Researcher: This site on a bacterial ester cyclase mixes charged side chains with aromatic and aliphatic ones. How does a nanobody cover the oily parts without leaving a charge buried and unpaired?

Target sequence: MTRHVTILLCALGWLSGCATMSPVERAAAEEARNKQRVQQLTEELYNLRKLDRIPEFIAEDFVDRSQGAPLNAVGPAFIRQQAEASFQRFPELKFDVLHLVADGDLVLVHWKATGPDPQHVDDAGEPRPLLLQGHSLYRLRDGKVVESWDITDRLSPLLQRGYKVVPPTL

Starting nanobody: QVQLVESGGGLVQSGDSLRLSCTASGRGFRLYIMGWYRQAPGKRRELVADILSSGEAVYADSVKGRFTISRDNTKDTVYLQMNSLKPEDTAVYYCNAEPMYNFALYWGKGTQVTVSS

Folding the sequences together gives this model.
């Protein structure tokens, strides 16, 4: 038996042993790649704001499935439009990935975004810090996002703005 | 994407009233927090008031009791009724839409309000 030769030939793709990775092992490798892609997406598009790279991360047939998304929330053009509007609202937000969980072609991201809030200033006129948190569920195909479901804590910014939570009037 | 068109600005005297209107084009008006901001020359843009689709509103302290924001979800329109106007209310007033499903903001081009003493 030429075990070290098998390892070498497997690395060069000469033995079917490399092609016999179990279904579980292939799924885990795909999940790890998908998590890495989502990490890269967050850094490149939202932190480094390299919006010309959107087509590298977002599929042409992408759909935003979030509750309240507009009916035409499709493709890389939609993502560019949303990112540009968000950057105008929050010029200096930094996104951190807190947790990543993958299951098959799905990746769930627990993220936070921090930075100055231009709508709320201190007594000196300086923007107060804002903390936003949320979860984004992505489905990937060939390293690109094809669907997303996003939930963001919208209540905390509203409370900071002065809104109150009250029971309905019966 | 939504487009916002303001109207109703003008030159008035102290103590007068004006009503601003802002009509949104595009779908999903009920999913927006609608608002009015203002910017005087040399000053930062500041919130005047905003309003949820439910009708619940928040006001800047400087305008409470004088200004009323309202919306008509069937006409995709938000209003600002400005009473007891003062010279310090002089500014360009901007309509704003904030979607509930993300943090994007959409702005109108603004309408000038000038209050003479």
């Amino acid at each position: 038996m030429t075990r070290h030769v098998t390892i070498l030939l497997c690395a060069l793709g000469w033995l079917s042993g490399c092609a016999t990775m179990s279904p579980v092992e292939r799924a885990a490798a795909e999940e790890a790649r998908n998590k890495q892609r989502v990490q890269q997406l967050t850094e490149e598009l939202y932190n480094l704001r390299k919006l010309d790279r959107i087509p590298e991360f977002i599929a042409e047939d992408f759909v935003d499935r979030s509750q309240g998304a507009p009916l035409n929330a499709v493709g890389p053009a939609f993502i560019r439009q949303q990112a540009e509007a968000s950057f105008q609202r929050f010029p200096e937000l930094k996104f951190d990935v807190l947790h990543l969980v993958a299951d098959g072609d799905l990746v769930l991201v627990h993220w936070k975004a921090t930075g100055p809030d231009p709508q709320h200033v201190d007594d000196a006129g300086e923007p107060r810090p804002l903390l936003l948190q949320g979860h984004s569920l992505y489905r990937l195909r060939d390293g690109k996002v094809v669907e997303s479901w996003d939930i963001t804590d919208r209540l905390s910014p509203l409370l900071q703005r002065g809104y109150k939570v009250v029971p309905p009037t019966l | 994407q939504v487009q916002l068109v303001e109207s109703g600005g003008g030159l008035v005297q102290s103590g007068d009233s004006l009503r601003l209107s802002c009509t949104a084009s595009g779908r999903g008006f009920r999913l927006y927090i609608m608002g009015w901001y203002r910017q005087a020359p040399g000053k930062r843009r500041e919130l005047v008031a905003d309003i949820l689709s439910s009708g619940e509103a928040v006001y800047a302290d400087s305008v409470k009791g004088r200004f009323t924001i309202s919306r008509d979800n069937t006409k995709d329109t938000v209003y600002l009724q400005m009473n007891s106007l003062k010279p310090e209310d002089t500014a360009v007033y901007y309509c704003n839409a904030e979607p509930m499903y993300n943090f994007a903001l959409y702005w109108g081009k603004g309408t000038q309000v000038t209050v003479s003493s």

Modeller: The structures and outcomes here all come from computed predictions, with nothing measured. Numbering is sequential along each chain, so antibody conventions don't apply.

Researcher: The first trial changes valine 58 to asparagine in CDR2 and phenylalanine 103 to glycine in CDR3. What happens?

Modeller: The pair underperforms the starting design in silico. Val58 lies against the target's Tyr163, and Phe103 against its Phe90, Leu132, Thr152 and Arg154. The variant has no reliable pose, and either loss of hydrophobic surface could be responsible.

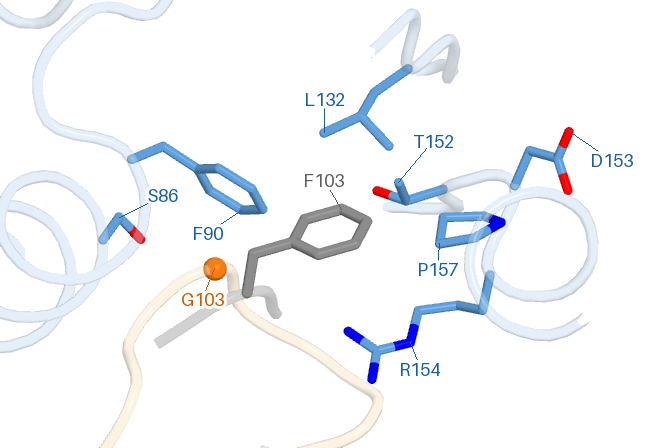
Phenylalanine 103 to glycine, old side chain gray and new residue orange, with the target's Phe90, Leu132, Thr152 and Arg154 in blue. Only one of the repeated predictions is pictured each time, with dashes for its possible hydrogen bonds; the text counts only contacts that most of the models share.

Researcher: And phenylalanine 103 to arginine?

Modeller: It is predicted to bind far better. The pose shifts, and Arg103 forms a salt bridge with the target's Asp150, hydrogen-bonds to Tyr138 and rests against Trp111. An acid beside aromatic rings plausibly suits arginine's flat, positive tip. The binder's Glu98 loses its salt bridge to target Arg161, while framework Tyr37 gains contact with target Arg89. This becomes the parent sequence, the basis for further substitutions.

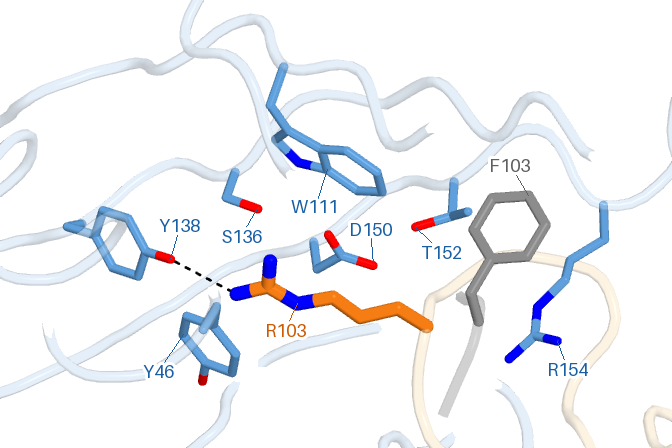
Phenylalanine 103 to arginine, with target Trp111, Tyr138 and Asp150.

Researcher: What about valine 58 to glycine with arginine 103 to proline?

Modeller: They are predicted to destabilize the complex severely, leaving no dependable pose. Proline cannot pair with the target's Asp150, and glycine has no side chain to cover its Tyr163. Their effects can't be separated.

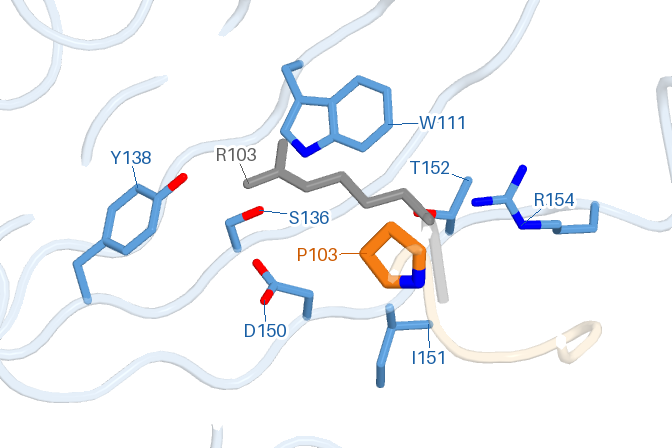
Arginine 103 to proline, with target Trp111, Tyr138 and Asp150.

Researcher: Methionine 100 to leucine and leucine 105 to valine, both in CDR3?

Modeller: This variant outperforms the parent sequence in silico and replaces it. Leu100 only grazes the target's Leu158, where methionine packed. Val105 keeps the contacts with target Gln82, Ala85, Ser86 and Arg89 but loses Phe90. Elsewhere, the binder's Gln1 reaches target Asn72, and its Glu98 settles against target Arg154. The loop may fit more comfortably, though neither substitution can take sole credit.

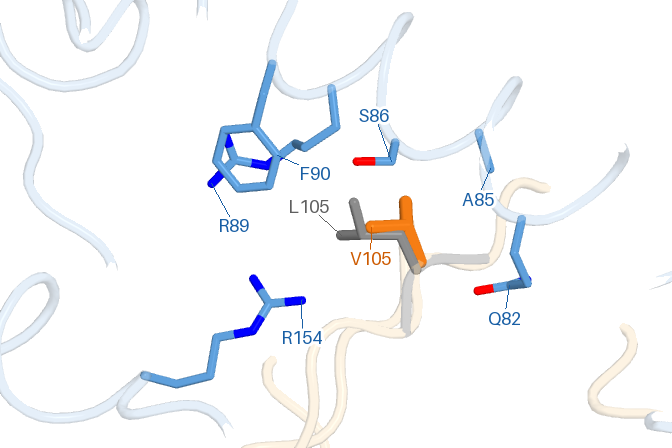
Leucine 105 to valine, with target Gln82, Ala85, Ser86, Arg89 and Phe90.

Researcher: How does proline 99 to isoleucine fare in that loop?

Modeller: Predicted binding is much worse. Proline hardly touches the target, whereas isoleucine meets its Gly68 and makes a backbone hydrogen bond to its Arg154. However, the binder's Gln1, Val58 and Tyr101 each lose a contact. Proline's ring may be holding CDR3 in shape.

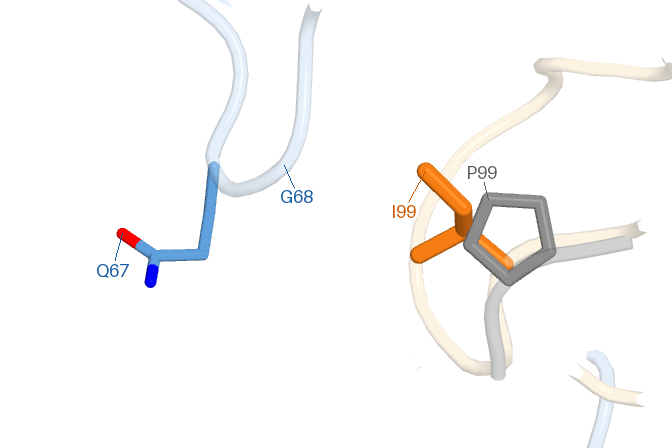
Proline 99 to isoleucine, with target Gln67 and Gly68.

Researcher: Asparagine 102 to glycine, also in CDR3?

Modeller: It underperforms in silico. Asn102 hydrogen-bonds to the backbone of the target's Gln67 and lies against its Asp150. Glycine keeps only a backbone bond to target Arg154, and neighbouring Arg103 loses one to target Thr152. The amide probably helps seat the loop.

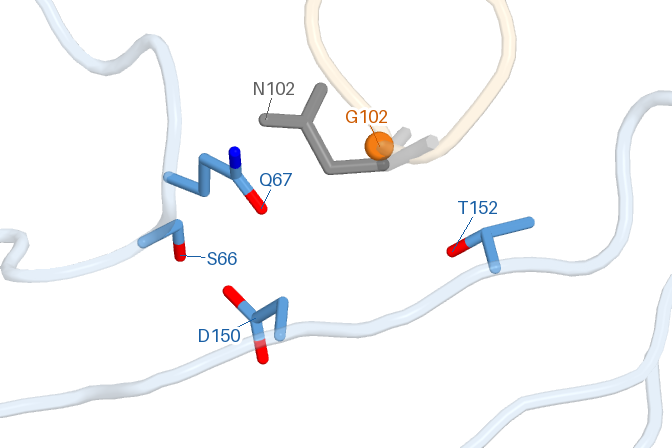
Asparagine 102 to glycine, with target Gln67, Asp150 and Thr152.

Researcher: In CDR2, what does aspartate 50 to tryptophan do?

Modeller: It is predicted to destabilize the complex greatly. Asp50 pairs with the target's Arg161 and hydrogen-bonds to its Tyr163. With tryptophan no trustworthy pose emerges, perhaps because a bulky neutral ring replaces a compact charge partner.

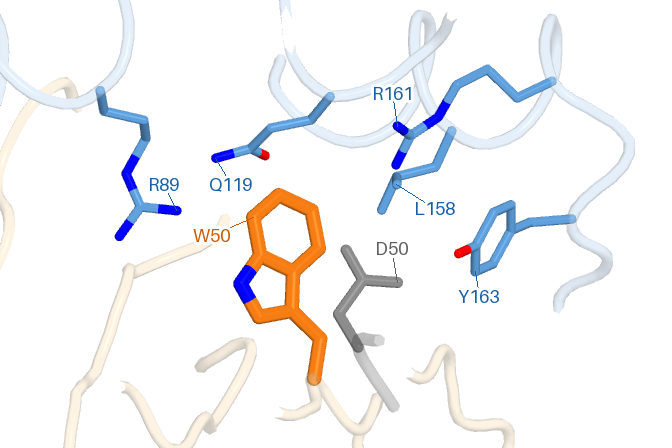
Aspartate 50 to tryptophan, with target Arg161 and Tyr163.

Researcher: Tyrosine 101 to histidine with tyrosine 106 to glutamate, in CDR3?

Modeller: Together they underperform badly in silico, and the pose becomes uncertain. Tyr101 covers the target's Gln67 and Gly68 and bonds to Thr152 backbone to backbone, while Tyr106 just brushes the target. The smaller ring or the added charge could be to blame.

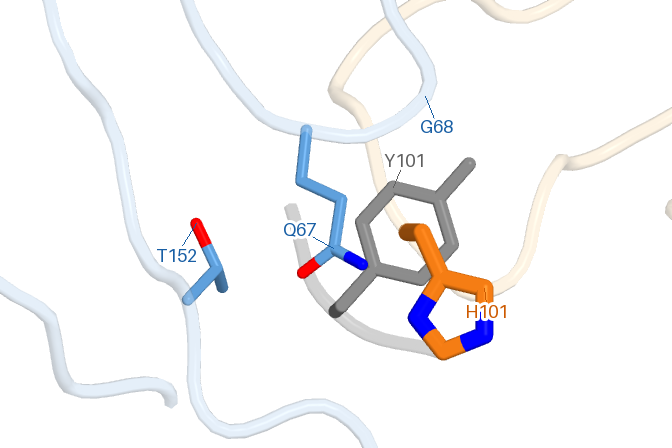
Tyrosine 101 to histidine, with target Gln67, Gly68 and Thr152.

Researcher: Take glutamate 56 to asparagine in CDR2, with arginine 103 to tyrosine.

Modeller: That variant is predicted to bind far worse. Asn56 keeps glutamate's contacts with the target's Tyr163 and Lys164. The pose shifts, and Tyr103 lies by target Phe90 and Leu132, much as phenylalanine did. Losing the Asp150 salt bridge is the likelier cause.

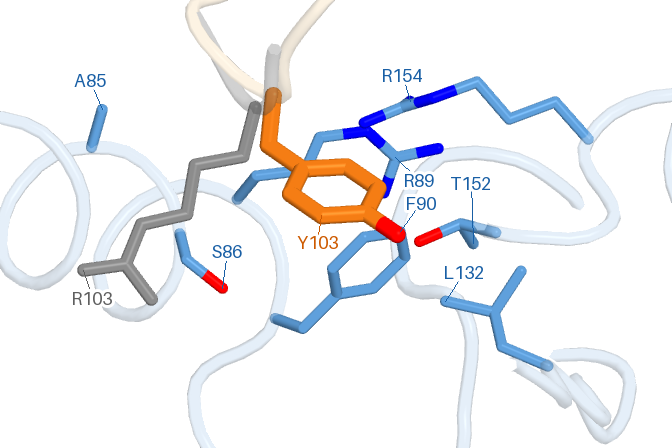
Arginine 103 to tyrosine, with target Arg89, Phe90, Leu132 and Arg154.

Researcher: And glutamate 98 to tryptophan, at the base of CDR3?

Modeller: The complex is predicted to be strongly destabilized, with no credible pose. Glu98 forms salt bridges with the target's Arg89 and Arg154. Tryptophan can stack against arginine, but it cannot offset two positive charges and may crowd them.

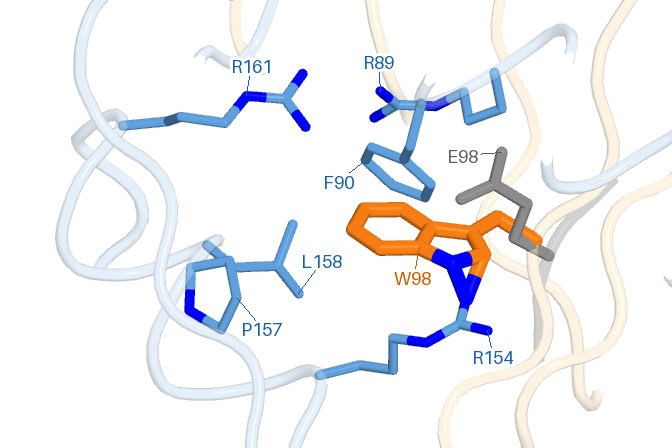
Glutamate 98 to tryptophan, with target Arg89 and Arg154.

Researcher: Arginine 103 to aspartate with tyrosine 106 to phenylalanine?

Modeller: In silico, these underperform by a wide margin. In a shifted pose, Asp103 leaves the target's Asp150, which would repel it, and pairs with its Arg154. Phe106 makes no consistent contact. The new salt bridge apparently cannot replace arginine's network, though position 106 may contribute too.

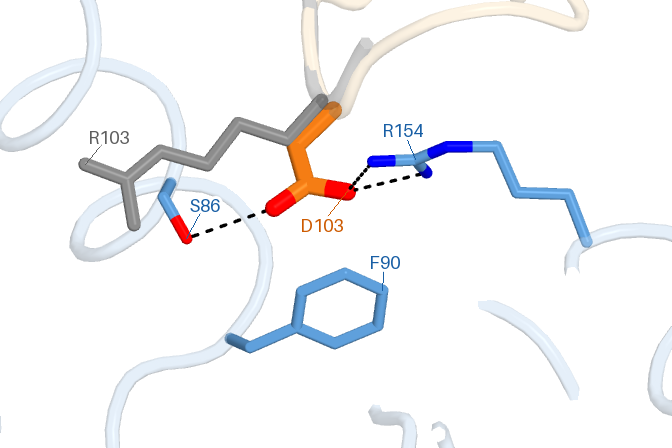
Arginine 103 to aspartate, with target Ser86, Phe90 and Arg154.

Researcher: What of alanine 57 to valine in CDR2, with asparagine 102 to leucine?

Modeller: They are predicted to bind much worse. Either residue at 57 merely skims the target's Tyr163. Leu102 still touches target Asp150 but lacks the hydrogen bond to Gln67, and binder Arg103 loses its packing against Asp150. This fits a need for the amide, although valine's part is untested.

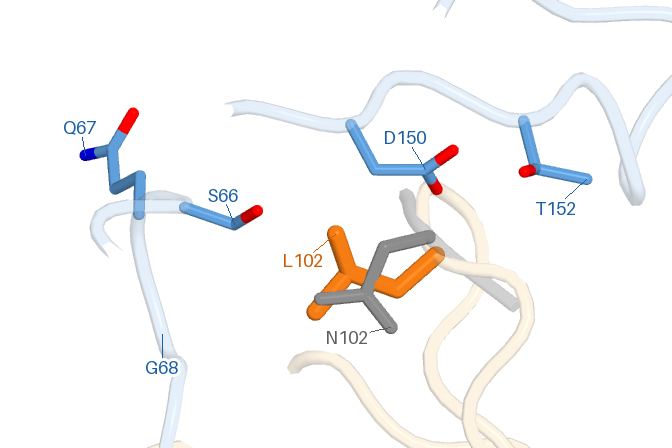
Asparagine 102 to leucine, with target Gln67, Asp150 and Thr152.

Researcher: Isoleucine 51 to serine, in CDR2?

Modeller: Predicted binding is about unchanged, so the parent sequence stays. Both residues hydrogen-bond to the target's Tyr163 through the backbone, which presumably makes the side chain less important.

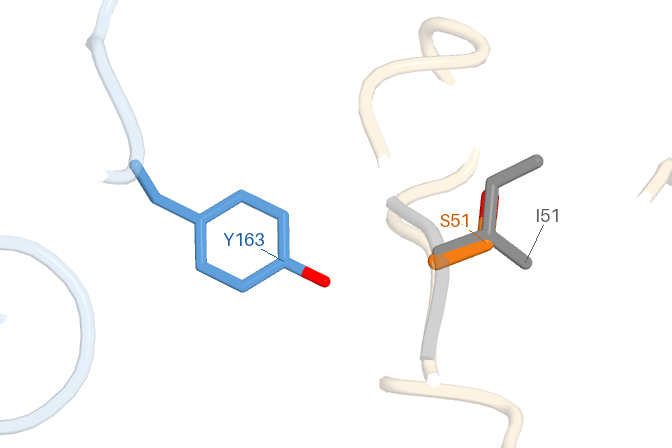
Isoleucine 51 to serine, with target Tyr163.

Researcher: Glutamate 56 to isoleucine together with glutamate 98 to tryptophan?

Modeller: The pair underperforms heavily in silico, without a reliable pose. Isoleucine cannot make Glu56's hydrogen bond to the backbone of target Lys164. But Trp98, which removes two salt bridges, does similar damage alone, so we learn little about position 56.

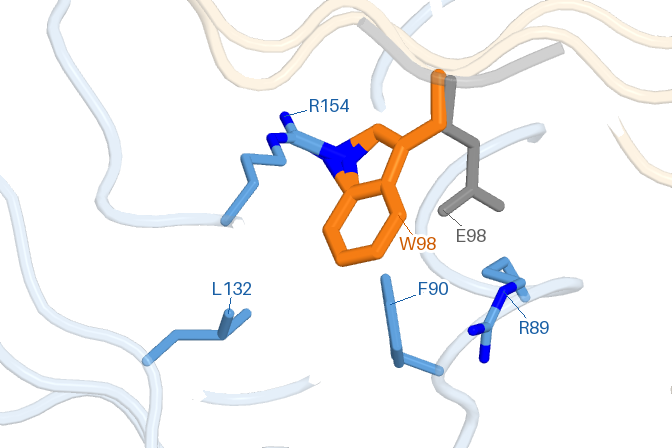
Glutamate 98 to tryptophan, with target Arg89, Phe90 and Arg154.

Researcher: And glutamate 56 to asparagine by itself?

Modeller: It performs about level in silico and is not carried forward. Asn56 stays against the target's Tyr163 but loses the Lys164 bond, while framework contacts rearrange around target Gln119 and His120. The charge seems dispensable, which points to Tyr103 as the cause of the earlier pair's decline.

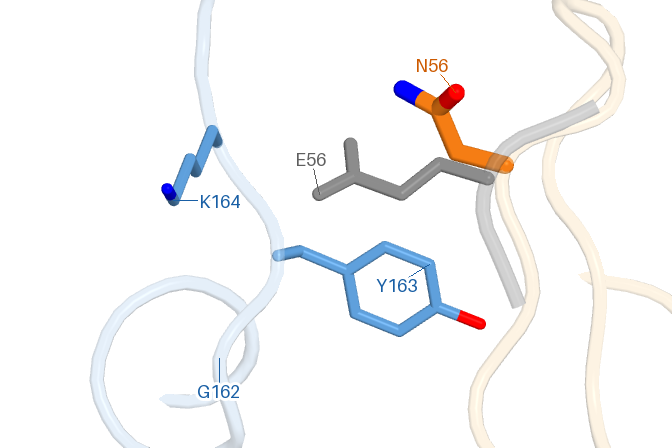
Glutamate 56 to asparagine, with target Tyr163 and Lys164.

Researcher: In CDR3, alanine 104 to histidine with valine 105 to tryptophan?

Modeller: These are predicted to destabilize the complex sharply. His104 trades a backbone bond to the target's Arg154 for contacts with its Asp64, Ala69, Phe78 and Gln82. Trp105 adds target Phe90 and Arg154, yet the binder's Glu56, Val58 and Glu98 lose contacts. The combined bulk may push the interface out of alignment.

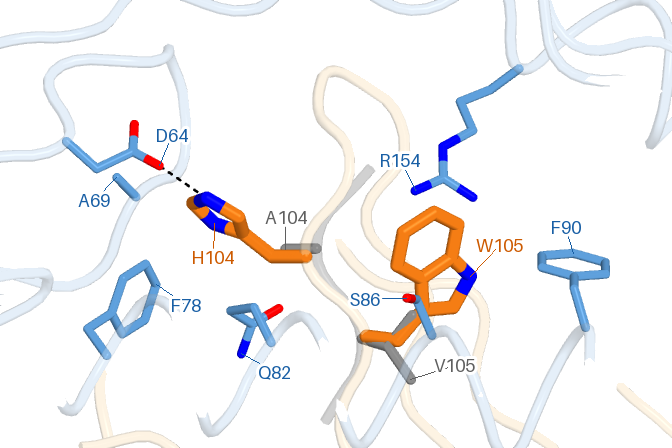
Alanine 104 to histidine and valine 105 to tryptophan, with target Asp64, Phe78, Gln82, Phe90 and Arg154.

Researcher: Aspartate 50 to tyrosine?

Modeller: It is predicted to bind far worse, with no convincing pose. Tyrosine can hydrogen-bond but cannot form aspartate's salt bridge to the target's Arg161. As with tryptophan, lost charge and added size are both plausible causes.

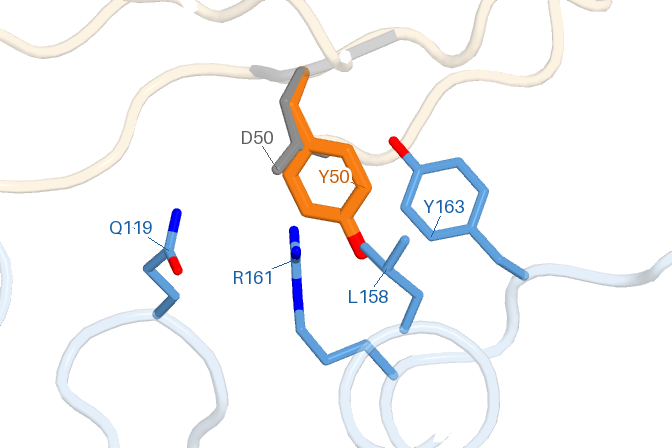
Aspartate 50 to tyrosine, with target Arg161 and Tyr163.

Researcher: Which design comes out best overall?

Modeller: The one carrying methionine 100 to leucine, phenylalanine 103 to arginine and leucine 105 to valine. It is predicted to bind far better than the start, with a confidently modelled interface.

Its sequence: QVQLVESGGGLVQSGDSLRLSCTASGRGFRLYIMGWYRQAPGKRRELVADILSSGEAVYADSVKGRFTISRDNTKDTVYLQMNSLKPEDTAVYYCNAEPLYNRAVYWGKGTQVTVSS

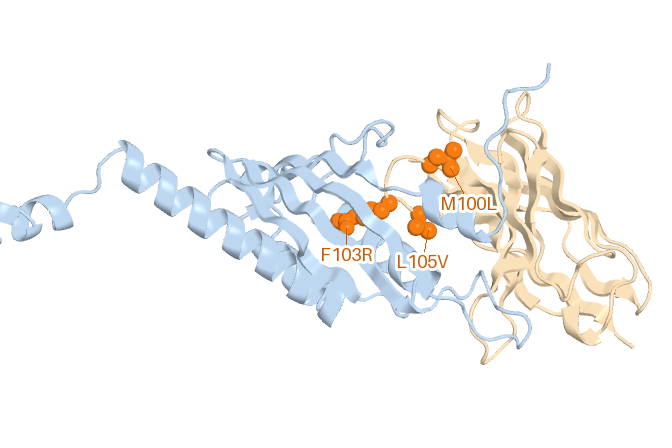
The final complex, target pale blue and binder pale orange, with side chains that differ from the start as orange spheres.

Researcher: So what does this target want from a binder?

Modeller: The predictions favor well-placed charge partners: Arg103 for the target's Asp150 beside Trp111 and Tyr138, Glu98 for its Arg89 and Arg154, and Asp50 for its Arg161. In CDR3 they favor proline at 99, apparently for shape, and an amide at 102. Tyr101, compact Ala104 and Val105, Leu100, and Val58 against target Tyr163 are supported only by paired substitutions. Position 51 tolerates serine, and 56 tolerates asparagine. They disfavor replacing the three charged anchors with aromatic rings, and adding bulk to CDR3 simply to touch more of the target.